Q: What is the target, and where does the binder sit on it?

A: It is a LysM peptidoglycan-binding domain-containing protein from Veillonella montpellierensis. The binder, an antibody Fv, is modelled against two helices and their neighbouring loops. All structures and outcomes here are computed rather than measured, so real binding may differ.

Q: Here are the sequences, numbered sequentially along each chain.

Target: MIPTEQPTTTYEYVVQPGDTLWSIAYKNVGEQKDVRREIYDIKFDNNINEHMRDIHPGDVLILKKPINQPRH

Starting design: VH: EVKLEESGGGLVQPGGSMKLSCAASGFTFSDYIMNWVRQSPEKGLEWVAEINPKADDYAIYYAESVKERFTILRDDSKSSVYLQMNSLRAEDTGIYYCSRLRSNRSTYSPIAMDVWGAGTTVTVSS VL: DIQMTQSPTSLSASVGETVTITCRTSENVRNVLTWYQQKQGKSPQVLVYNANILEDGVPSRFSGSGSGTQYSLKINSLQPEDFGTYYCQHLFQYPDTFGGGTKLEIK

The predicted pose of the binder on its target:
């Protein structure tokens, strides 16, 4: 058995004042995942698209945090 | 008029250093993601480096081929972005463009490099 | 890294013809794909973004299509000013990679 995908845990995140999707994505994945790809995944998971309004403090986002498993 | 103007190119020996500058005008520079892209006959267009605005903590990304040799910098007060190039190699030869990345501001989705300078030529040769 | 393969590498066509240029990606880029035109001695200019949205000011004879791993740029009724080199680029993840280019020449 050799894991070939990065496992994640799912949780709810409450948007804080000053957050952007970029800052939320970077805090969630750091360097474990490409931040642009993470932003697209957050948008998909939360039904955000170019027609939706900006995120606001108090909004609840569903995030998937990588469980650290370093295989390359 | 939205404009980007590169400068600082020229001839340099392998192992040498060079600093490129890009002056921006006609838009709110501090809001935009800025990039360097180079072009050569052998490799075509090749992304080099990106620097994000203050709102994204000035995050910086490099192509693997230039990582640890090149440094991208911005000075919002001068509406300028720079590329410090060290340990230059023959394969770094090309035309270096500065470009502005237009993105969807509400969703932070990149759209297009919608403004480019005319480029500055870097030749690495002995 | 996501590889970008453009075809054809070069193309000869006459004014008035319709041509199609293809870009294949090594993985799904979810339509985060931009087409550029570069005329000789000039820097690239945006034609189409998000795979199929025409940039303001670009003639309607240009159109983009595709999804997943295969994208196309179509130029109807070629004009003298359309000759040059065309590039695709994805902006889906770092590094942003460009296709190898398609040189469109007058026949």
């Amino acid at each position: 058995m050799i894991p070939t995908e990065q496992p994640t845990t799912t949780y709810e995140y409450v948007v804080q004042p000053g957050d952007t999707l970029w800052s939320i994505a970077y805090k969630n994945v750091g360097e474990q995942k490409d931040v642009r790809r993470e932003i697209y995944d957050i948008k998909f998971d939360n039904n955000i698209n170019e027609h939706m309004r900006d995120i606001h403090p108090g909004d609840v986002l569903i995030l998937k945090k990588p469980i650290n498993q370093p295989r390359h | 008029e939205v404009k980007l103007e590169e400068s600082g190119g020229g001839l340099v020996q392998p192992g040498g250093s060079m600093k490129l500058s890009c002056a921006a005008s006609g838009f709110t520079f501090s809001d935009y993601i800025m990039n360097w892209v180079r072009q050569s006959p052998e490799k075509g267009l090749e992304w080099v480096a990106e620097i994000n605005p203050k709102a994204d903590d000035y995050a910086i990304y490099y192509a693997e081929s230039v990582k640890e040799r090149f440094t991208i910098l911005r000075d919002d007060s001068k509406s300028s972005v720079y590329l410090q190039m060290n340990s230059l190699r023959a394969e770094d030869t090309g035309i270096y463009y500065c470009s502005r990345l237009r993105s969807n501001r509400s969703t932070y989705s990149p759209i297009a490099m919608d403004v480019w300078g005319a480029g500055t030529t870097v030749t690495v040769s002995s | 890294d996501i590889q970008m393969t453009q075809s054809p590498t070069s193309l000869s066509a006459s004014v008035g013809e319709t041509v199609t240029i293809t870009c294949r990606t090594s993985e799904n880029v979810r339509n985060v794909l931009t087409w550029y035109q570069q005329k000789q001695g000039k820097s690239p200019q945006v034609l189409v973004y998000n795979a199929n949205i025409l940039e303001d000011g670009v003639p309607s004879r240009f159109s983009g299509s595709g999804s997943g791993t295969q994208y196309s740029l179509k130029i109807n009724s070629l004009q003298p000013e359309d000759f040059g080199t065309y590039y695709c680029q994805h902006l889906f993840q770092y590094p942003d990679t460009f296709g190898g280019g398609t040189k469109l020449e007058i026949k």

What contacts does it start with?

A: Target R36 forms salt bridges with heavy E50 and light D96. Light E27 pairs with target R37, and light R30 with target D41. Heavy CDR2 lies against target W22, while both chains contact target Y40.

Q: If we make heavy S109->T as the first step, do we lose affinity?

A: No, predicted affinity is kept. In heavy CDR3, serine rests on target Y40 and hydrogen-bonds to target K43. Threonine does both and also reaches target I39, without evident benefit. The starting design remains the incumbent, the best so far.

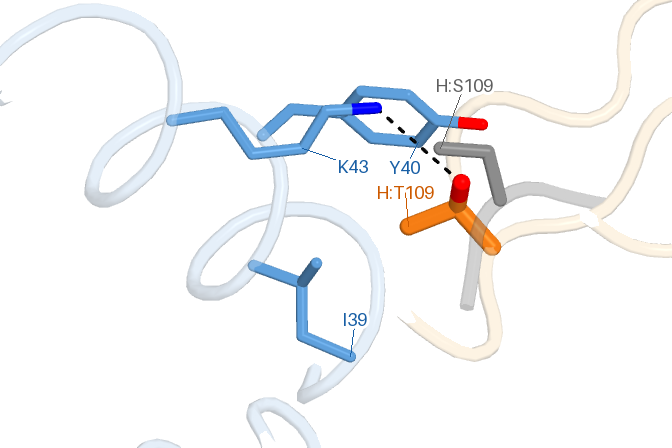
Heavy S109->T, with the old side chain gray, the new one orange, and target I39, Y40 and K43 blue. Dashes in these pictures mark polar contacts in a single prediction; a bond that most other predictions lack is treated as absent in the text.

Q: Should I expect heavy E50->R, heavy S106->D and light Y94->G to boost binding?

A: No, expect a steep decline. Heavy E50 paired with target R36, heavy S106 grazed target M52 and D54, and light Y94 contacted target D34 and R36. The variant cannot be placed reliably. Charge repulsion at target R36 is plausible, but the edits cannot be separated.

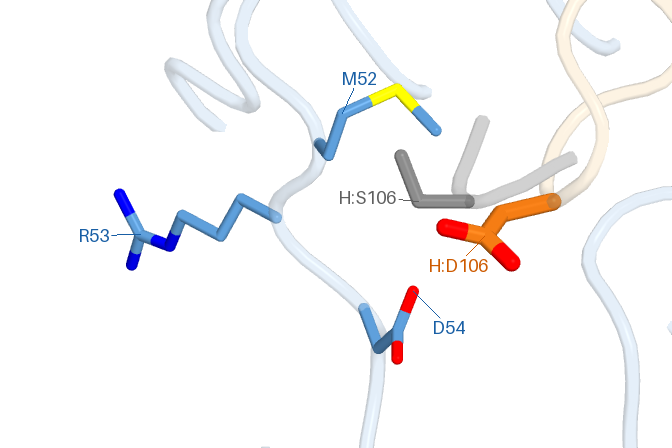
Heavy S106->D beside target M52, R53 and D54.

Q: Explain whether light Y94->I gains or loses affinity compared with the incumbent.

A: It loses predicted affinity. This light CDR3 tyrosine lies against target R36, and its backbone hydrogen-bonds to target D34. The variant's placement is uncertain, but a flat ring may suit arginine better than a branched side chain does.

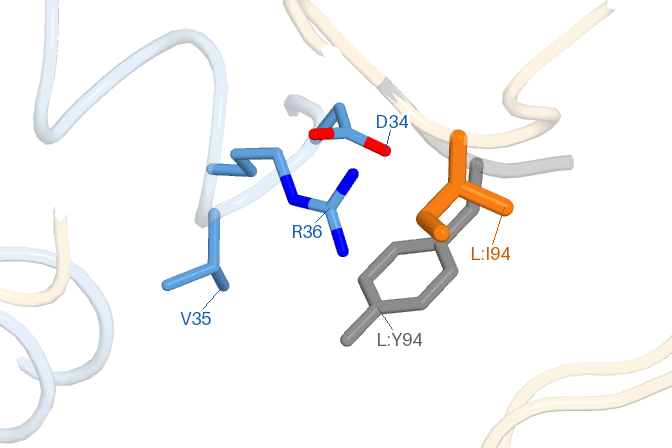
Light Y94->I beside target D34, V35 and R36.

Q: Would heavy N52->M, R105->G and S109->T hurt how this binder sticks?

A: No, they are predicted to help, and this becomes the incumbent. Heavy M52 packs against target W22, where asparagine made no lasting contact. Heavy 105 has no stable contact before or after, and heavy T109 keeps the bond to target K43. Heavy Y61 and Y108 also reach target W22, and heavy S106 gains a backbone hydrogen bond with target L21. Since the threonine alone was neutral, methionine covering the indole or glycine freeing the loop probably contributes.

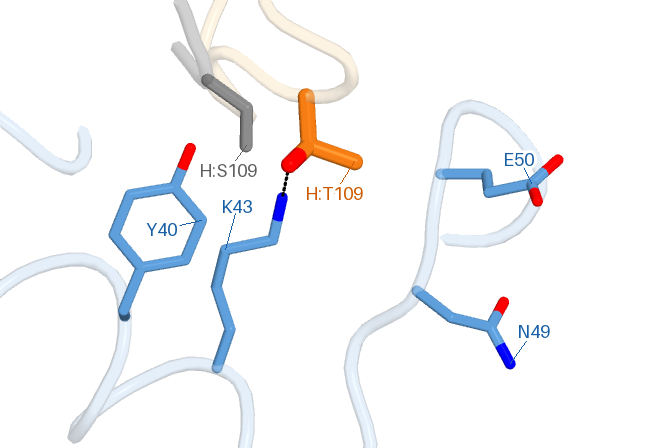
Heavy S109->T with target Y40, K43, N49 and E50.

Q: Would the heavy Y108->F variant bind less well than the incumbent?

A: No, about as well in the prediction, and the incumbent stays. The ring keeps its contact with target T20 but leaves target W22. The hydroxyl appears dispensable.

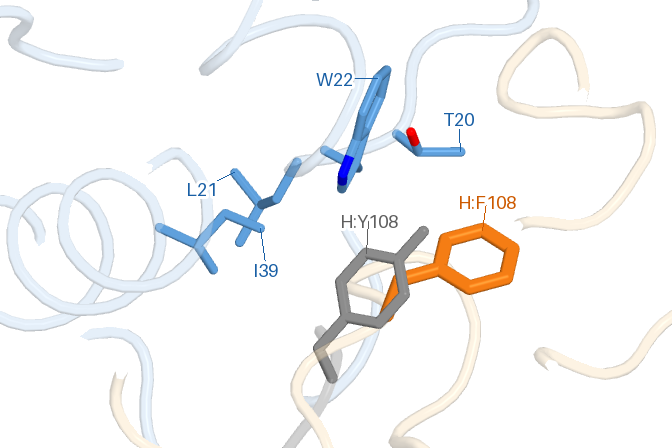
Heavy Y108->F with target T20, L21, W22 and I39.

Q: Is the heavy D56->N variant a stronger binder?

A: Yes, it is predicted to be much stronger, and becomes the incumbent. At this CDR2 position, both residues hydrogen-bond to target T20 and lie against target W22, so the local contacts don't explain the gain. A neutral amide may be easier to bury beside the indole than a carboxylate. Farther away, heavy N104 now touches target R53, and heavy S106 pairs with that arginine's backbone.

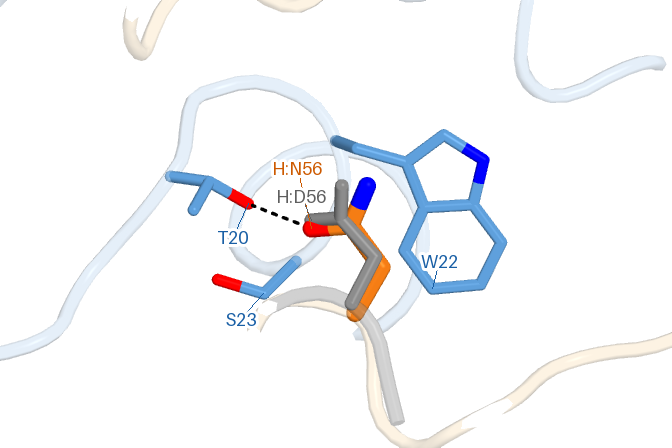
Heavy D56->N beside target T20, W22 and S23.

Q: If we make heavy A55->P, heavy Y108->F and light V29->I, do we lose affinity?

A: No, modelled affinity holds, and the incumbent is unchanged. Heavy P55 brushes target T20, as alanine did, and also target S23. Heavy F108 stays on target T20, and light 29 remains without a stable contact. Heavy T107 stops packing against target D54, at no apparent net cost.

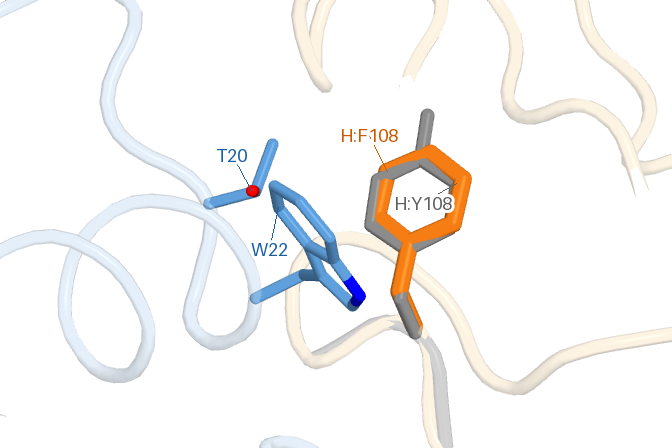
Heavy Y108->F with target T20 and W22.

Q: Should I expect heavy M52->F, N56->Q and L101->Y to boost binding?

A: No, expect a decline. Heavy 52 and 56 still meet target W22, and heavy 101 still only grazes target R36. Glutamine, one carbon longer than asparagine, loses the hydrogen bond to target T20. That may outweigh new heavy CDR3 contacts with target T20 and R53, though this step isolates no edit.

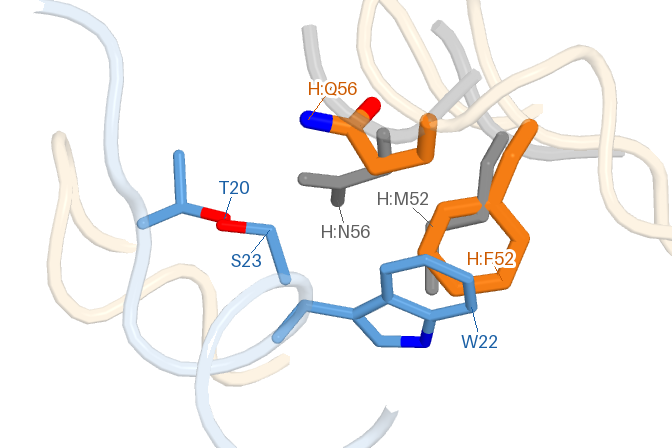
Heavy N56->Q and M52->F beside target T20, W22 and S23.

Q: Explain whether heavy A55->P, Y108->F and P110->G together gain or lose affinity.

A: Neither; computed affinity is conserved, and the incumbent stays. Heavy 55 still skims target T20. Glycine gives up proline's packing against target R36 and Y40, while heavy F108 moves from target T20 to I39 and K43. Heavy T109 trades target Y40 and K43 for target E50, heavy T107 reaches target K43 and I48, and heavy Y61 leaves target W22. The loop seems to compensate by rearranging.

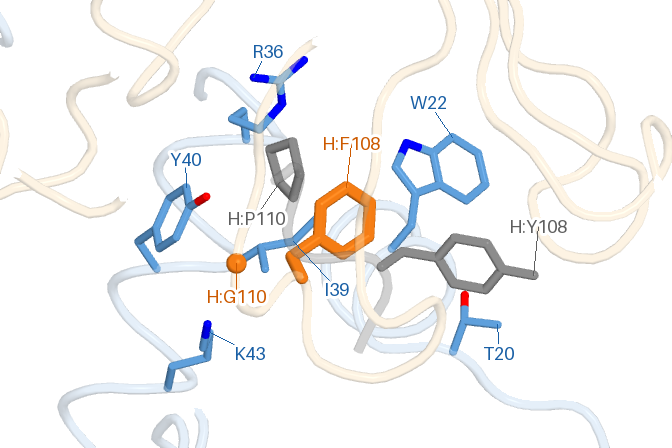
Heavy Y108->F and P110->G with target T20, W22, R36, I39, Y40 and K43.

Q: Would heavy P53->N hurt binding?

A: No, likely no real effect, and it is not carried forward. Neither residue holds a target contact. Nearby heavy residues add contacts with target T20 and W22, while heavy S106 loses its backbone bond to target L21, perhaps an even trade.

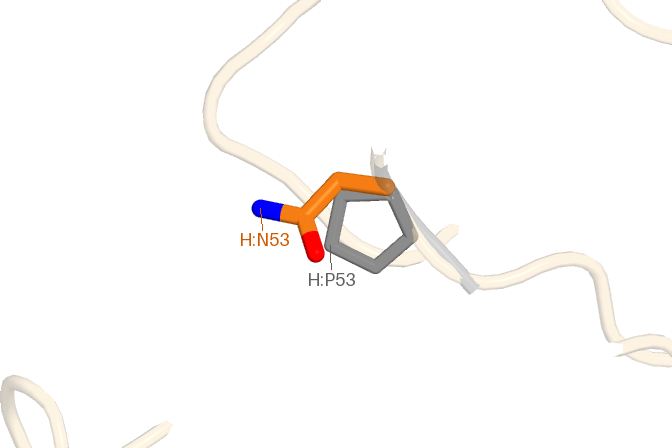
Heavy P53->N, with no target residue close enough to draw.

Q: Would the heavy E50->D variant bind less well than the incumbent?

A: Yes, far less well by prediction. Both acids form a salt bridge with target R36, so that contact alone doesn't explain it. The shorter aspartate may require the partners to shift, which would fit the loss of the backbone bond between heavy S106 and target R53.

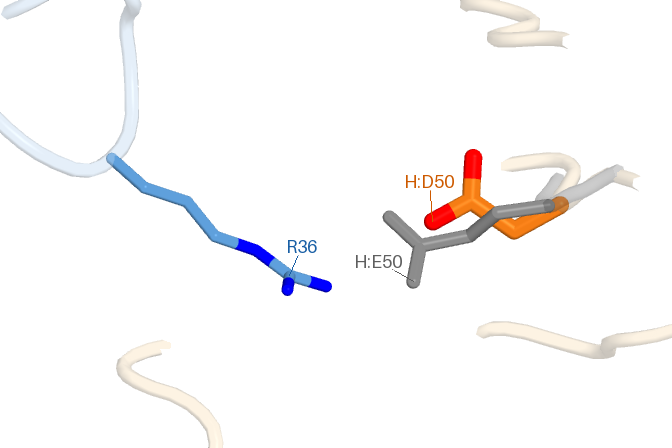
Heavy E50->D beside target R36.

Q: Is the variant with heavy S106->D, heavy T109->I and light R30->Y a stronger binder?

A: No, it is predicted to be weaker. Heavy S106 hydrogen-bonded with target L21, R53, D54 and I55. Aspartate loses the bonds to target R53 and I55 and puts negative charge beside target D54. Heavy I109 touches target I39 and K43 but lacks threonine's hydrogen bond to the lysine. Light Y30 exchanges the salt bridge with target D41 for packing against target Y40. Any of these polar losses could contribute.

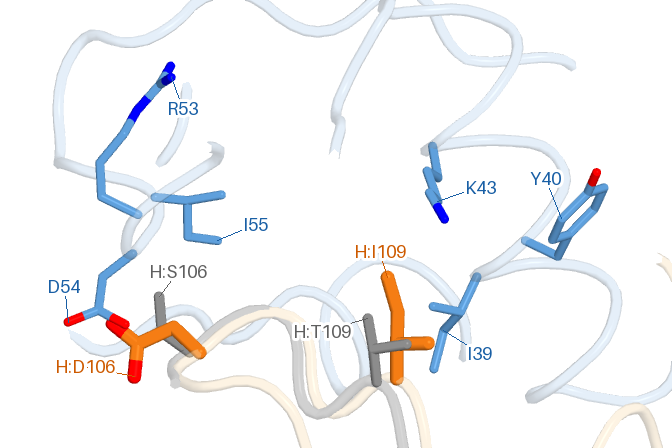
Heavy S106->D and T109->I with target I39, Y40, K43, R53, D54 and I55.

Q: If we make heavy N104->G, do we lose affinity?

A: No, affinity is expected to hold, and the incumbent stays. Asparagine hydrogen-bonds to target R53 and the backbone of target E50, and glycine keeps neither bond. Perhaps they are worth little more than the bonds to water they replace.

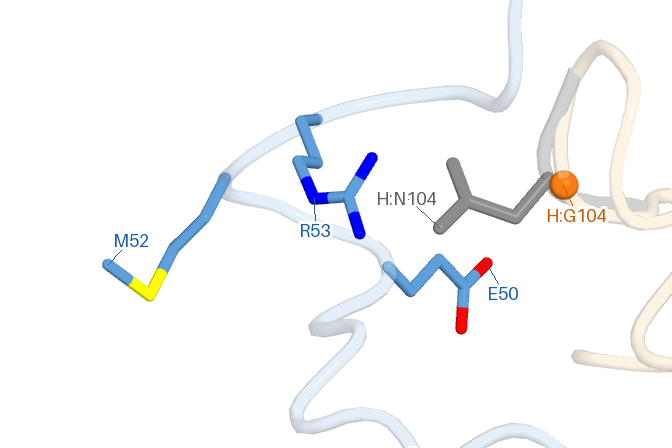
Heavy N104->G with target E50, M52 and R53.

Q: Should I expect heavy N56->P, light R30->L and light L91->Q to boost binding?

A: No, expect a large decline. Proline stays against target W22 but loses the hydrogen bond to target T20, and light L30 cannot form the salt bridge with target D41. Light 91 goes from glancing contact to a backbone bond with target R36, apparently too little to compensate.

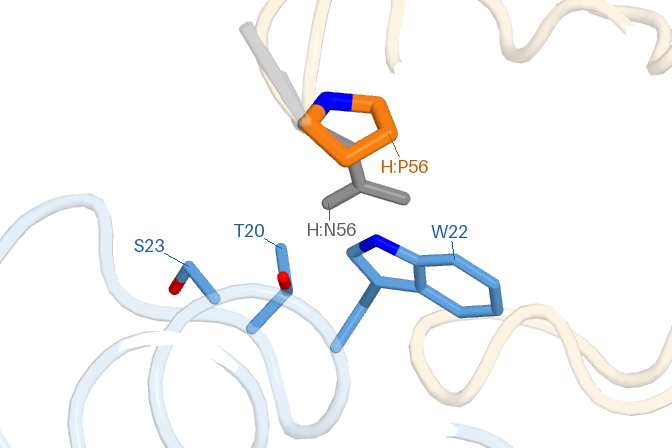
Heavy N56->P beside target T20, W22 and S23.

Q: Explain whether heavy G105->Y gains or loses affinity against the incumbent.

A: It loses affinity in the model. Glycine lightly touches target R53 and D54, and tyrosine only the latter. Heavy N56 loses its bond to target T20, heavy Y61 leaves target W22, and heavy N104 stops packing against target R53. Bulk here may disturb how the loops sit.

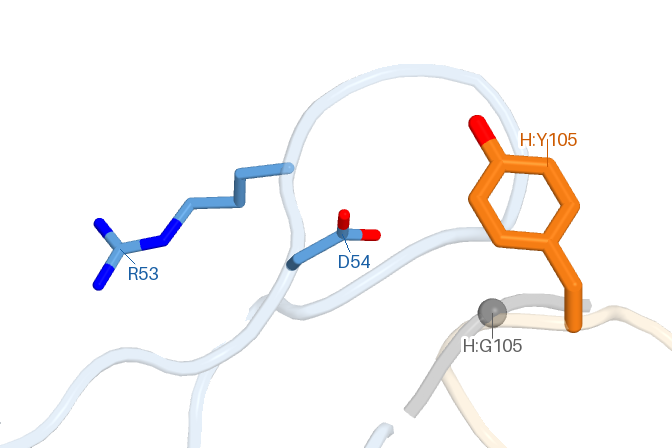
Heavy G105->Y beside target R53 and D54.

Q: Would heavy M52->T, light F92->N and light Y94->L hurt binding?

A: Yes, they are predicted to hurt badly. Heavy M52 covered target W22, light F92 lay against target R37 and Y40, and light Y94 against target R36. No dependable placement emerges, so the new contacts are unknown. Losing so much packing surface at once is a plausible cause.

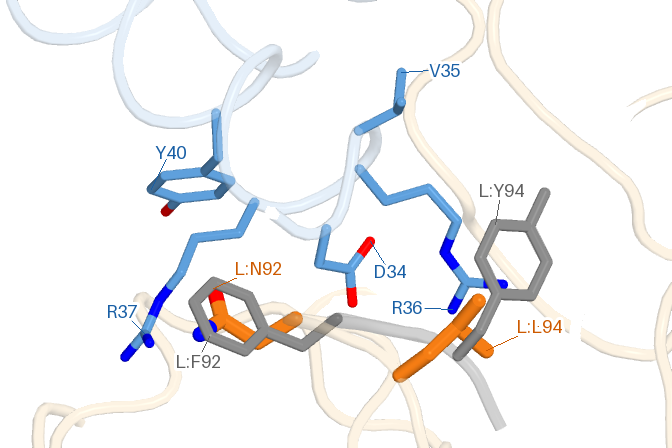
Light Y94->L and F92->N with target D34, V35, R36, R37 and Y40.

Q: Would the heavy G105->W variant bind less well than the incumbent?

A: Yes, it is expected to bind less well. Like tyrosine, tryptophan only grazes target D54, and the same contacts with target T20, W22 and R53 disappear. This strengthens the inference that the position needs glycine's small size or backbone freedom.

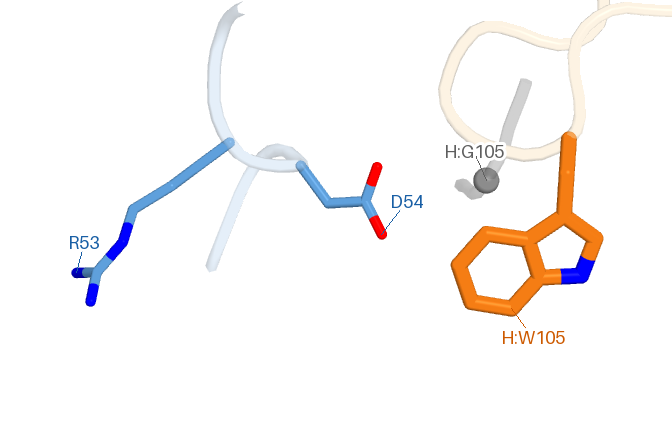
Heavy G105->W beside target R53 and D54.

Q: Is the variant with heavy A59->G, L101->Q and G105->Y a stronger binder?

A: No, it is predicted to be far weaker. Heavy 59 loses its packing against target W22, heavy 101 its faint contact with target R36, and heavy Y105 again only brushes target D54. The bonds from heavy N56 to target T20 and heavy S106 to target R53 go, although heavy T109 reaches target I39. The drop exceeds that for tyrosine alone, suggesting that one or both other edits add harm.

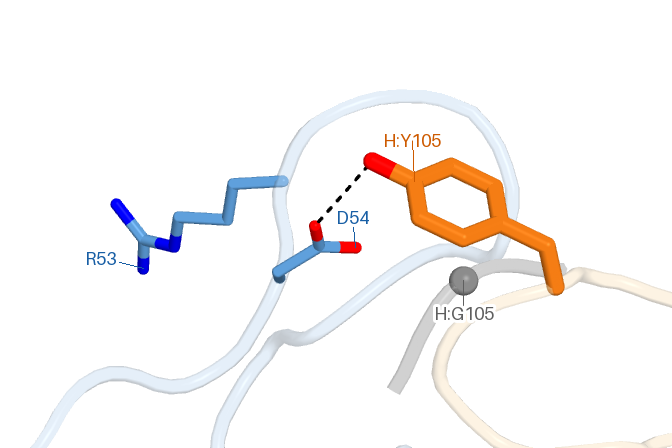
Heavy G105->Y with target R53 and D54.

Q: Which design comes out best overall?

A: The one carrying heavy N52->M, D56->N, R105->G and S109->T, with the light chain unchanged. It is predicted to bind far better than the start, with moderate confidence in its interface.

Final design: VH: EVKLEESGGGLVQPGGSMKLSCAASGFTFSDYIMNWVRQSPEKGLEWVAEIMPKANDYAIYYAESVKERFTILRDDSKSSVYLQMNSLRAEDTGIYYCSRLRSNGSTYTPIAMDVWGAGTTVTVSS VL: DIQMTQSPTSLSASVGETVTITCRTSENVRNVLTWYQQKQGKSPQVLVYNANILEDGVPSRFSGSGSGTQYSLKINSLQPEDFGTYYCQHLFQYPDTFGGGTKLEIK

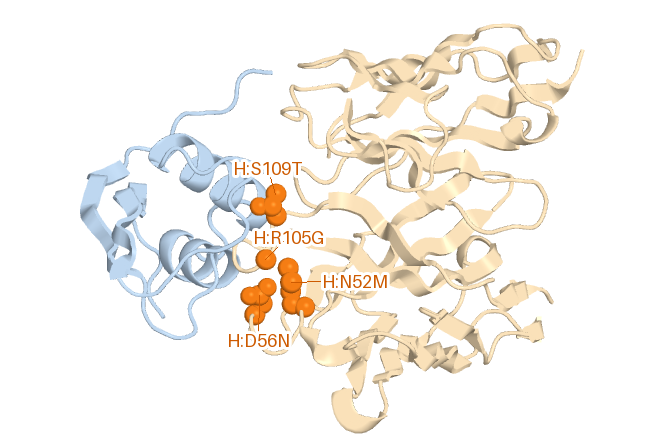
The final complex, with the target pale blue, the binder pale orange, and side chains that differ from the start as orange spheres.

Q: What does this target want from a binder?

A: Around target R36, the predictions favor glutamate at heavy 50, where even aspartate fares badly, and tyrosine at light 94. Light D96 and E27 supply salt bridges to target R36 and R37, though no step tests them. Light R30 opposite target D41 and light F92 against target R37 and Y40 look worth keeping, on evidence from combined edits only.

Around target T20 and W22, they favor a neutral, hydrogen-bonding asparagine at heavy 56 and, less certainly, nonpolar packing from heavy M52 and A59. In heavy CDR3, they favor glycine at 105 and probably a small, uncharged serine at 106, bonding along target R53 to I55. Heavy 53, 55, 104, 108 and 110 tolerate the edits tried, and heavy 109 accepts serine or threonine.

The predictions argue against shortening heavy E50, removing the ring of light Y94, adding bulk at heavy 105, or placing an acid at heavy 56 or, more tentatively, beside target D54.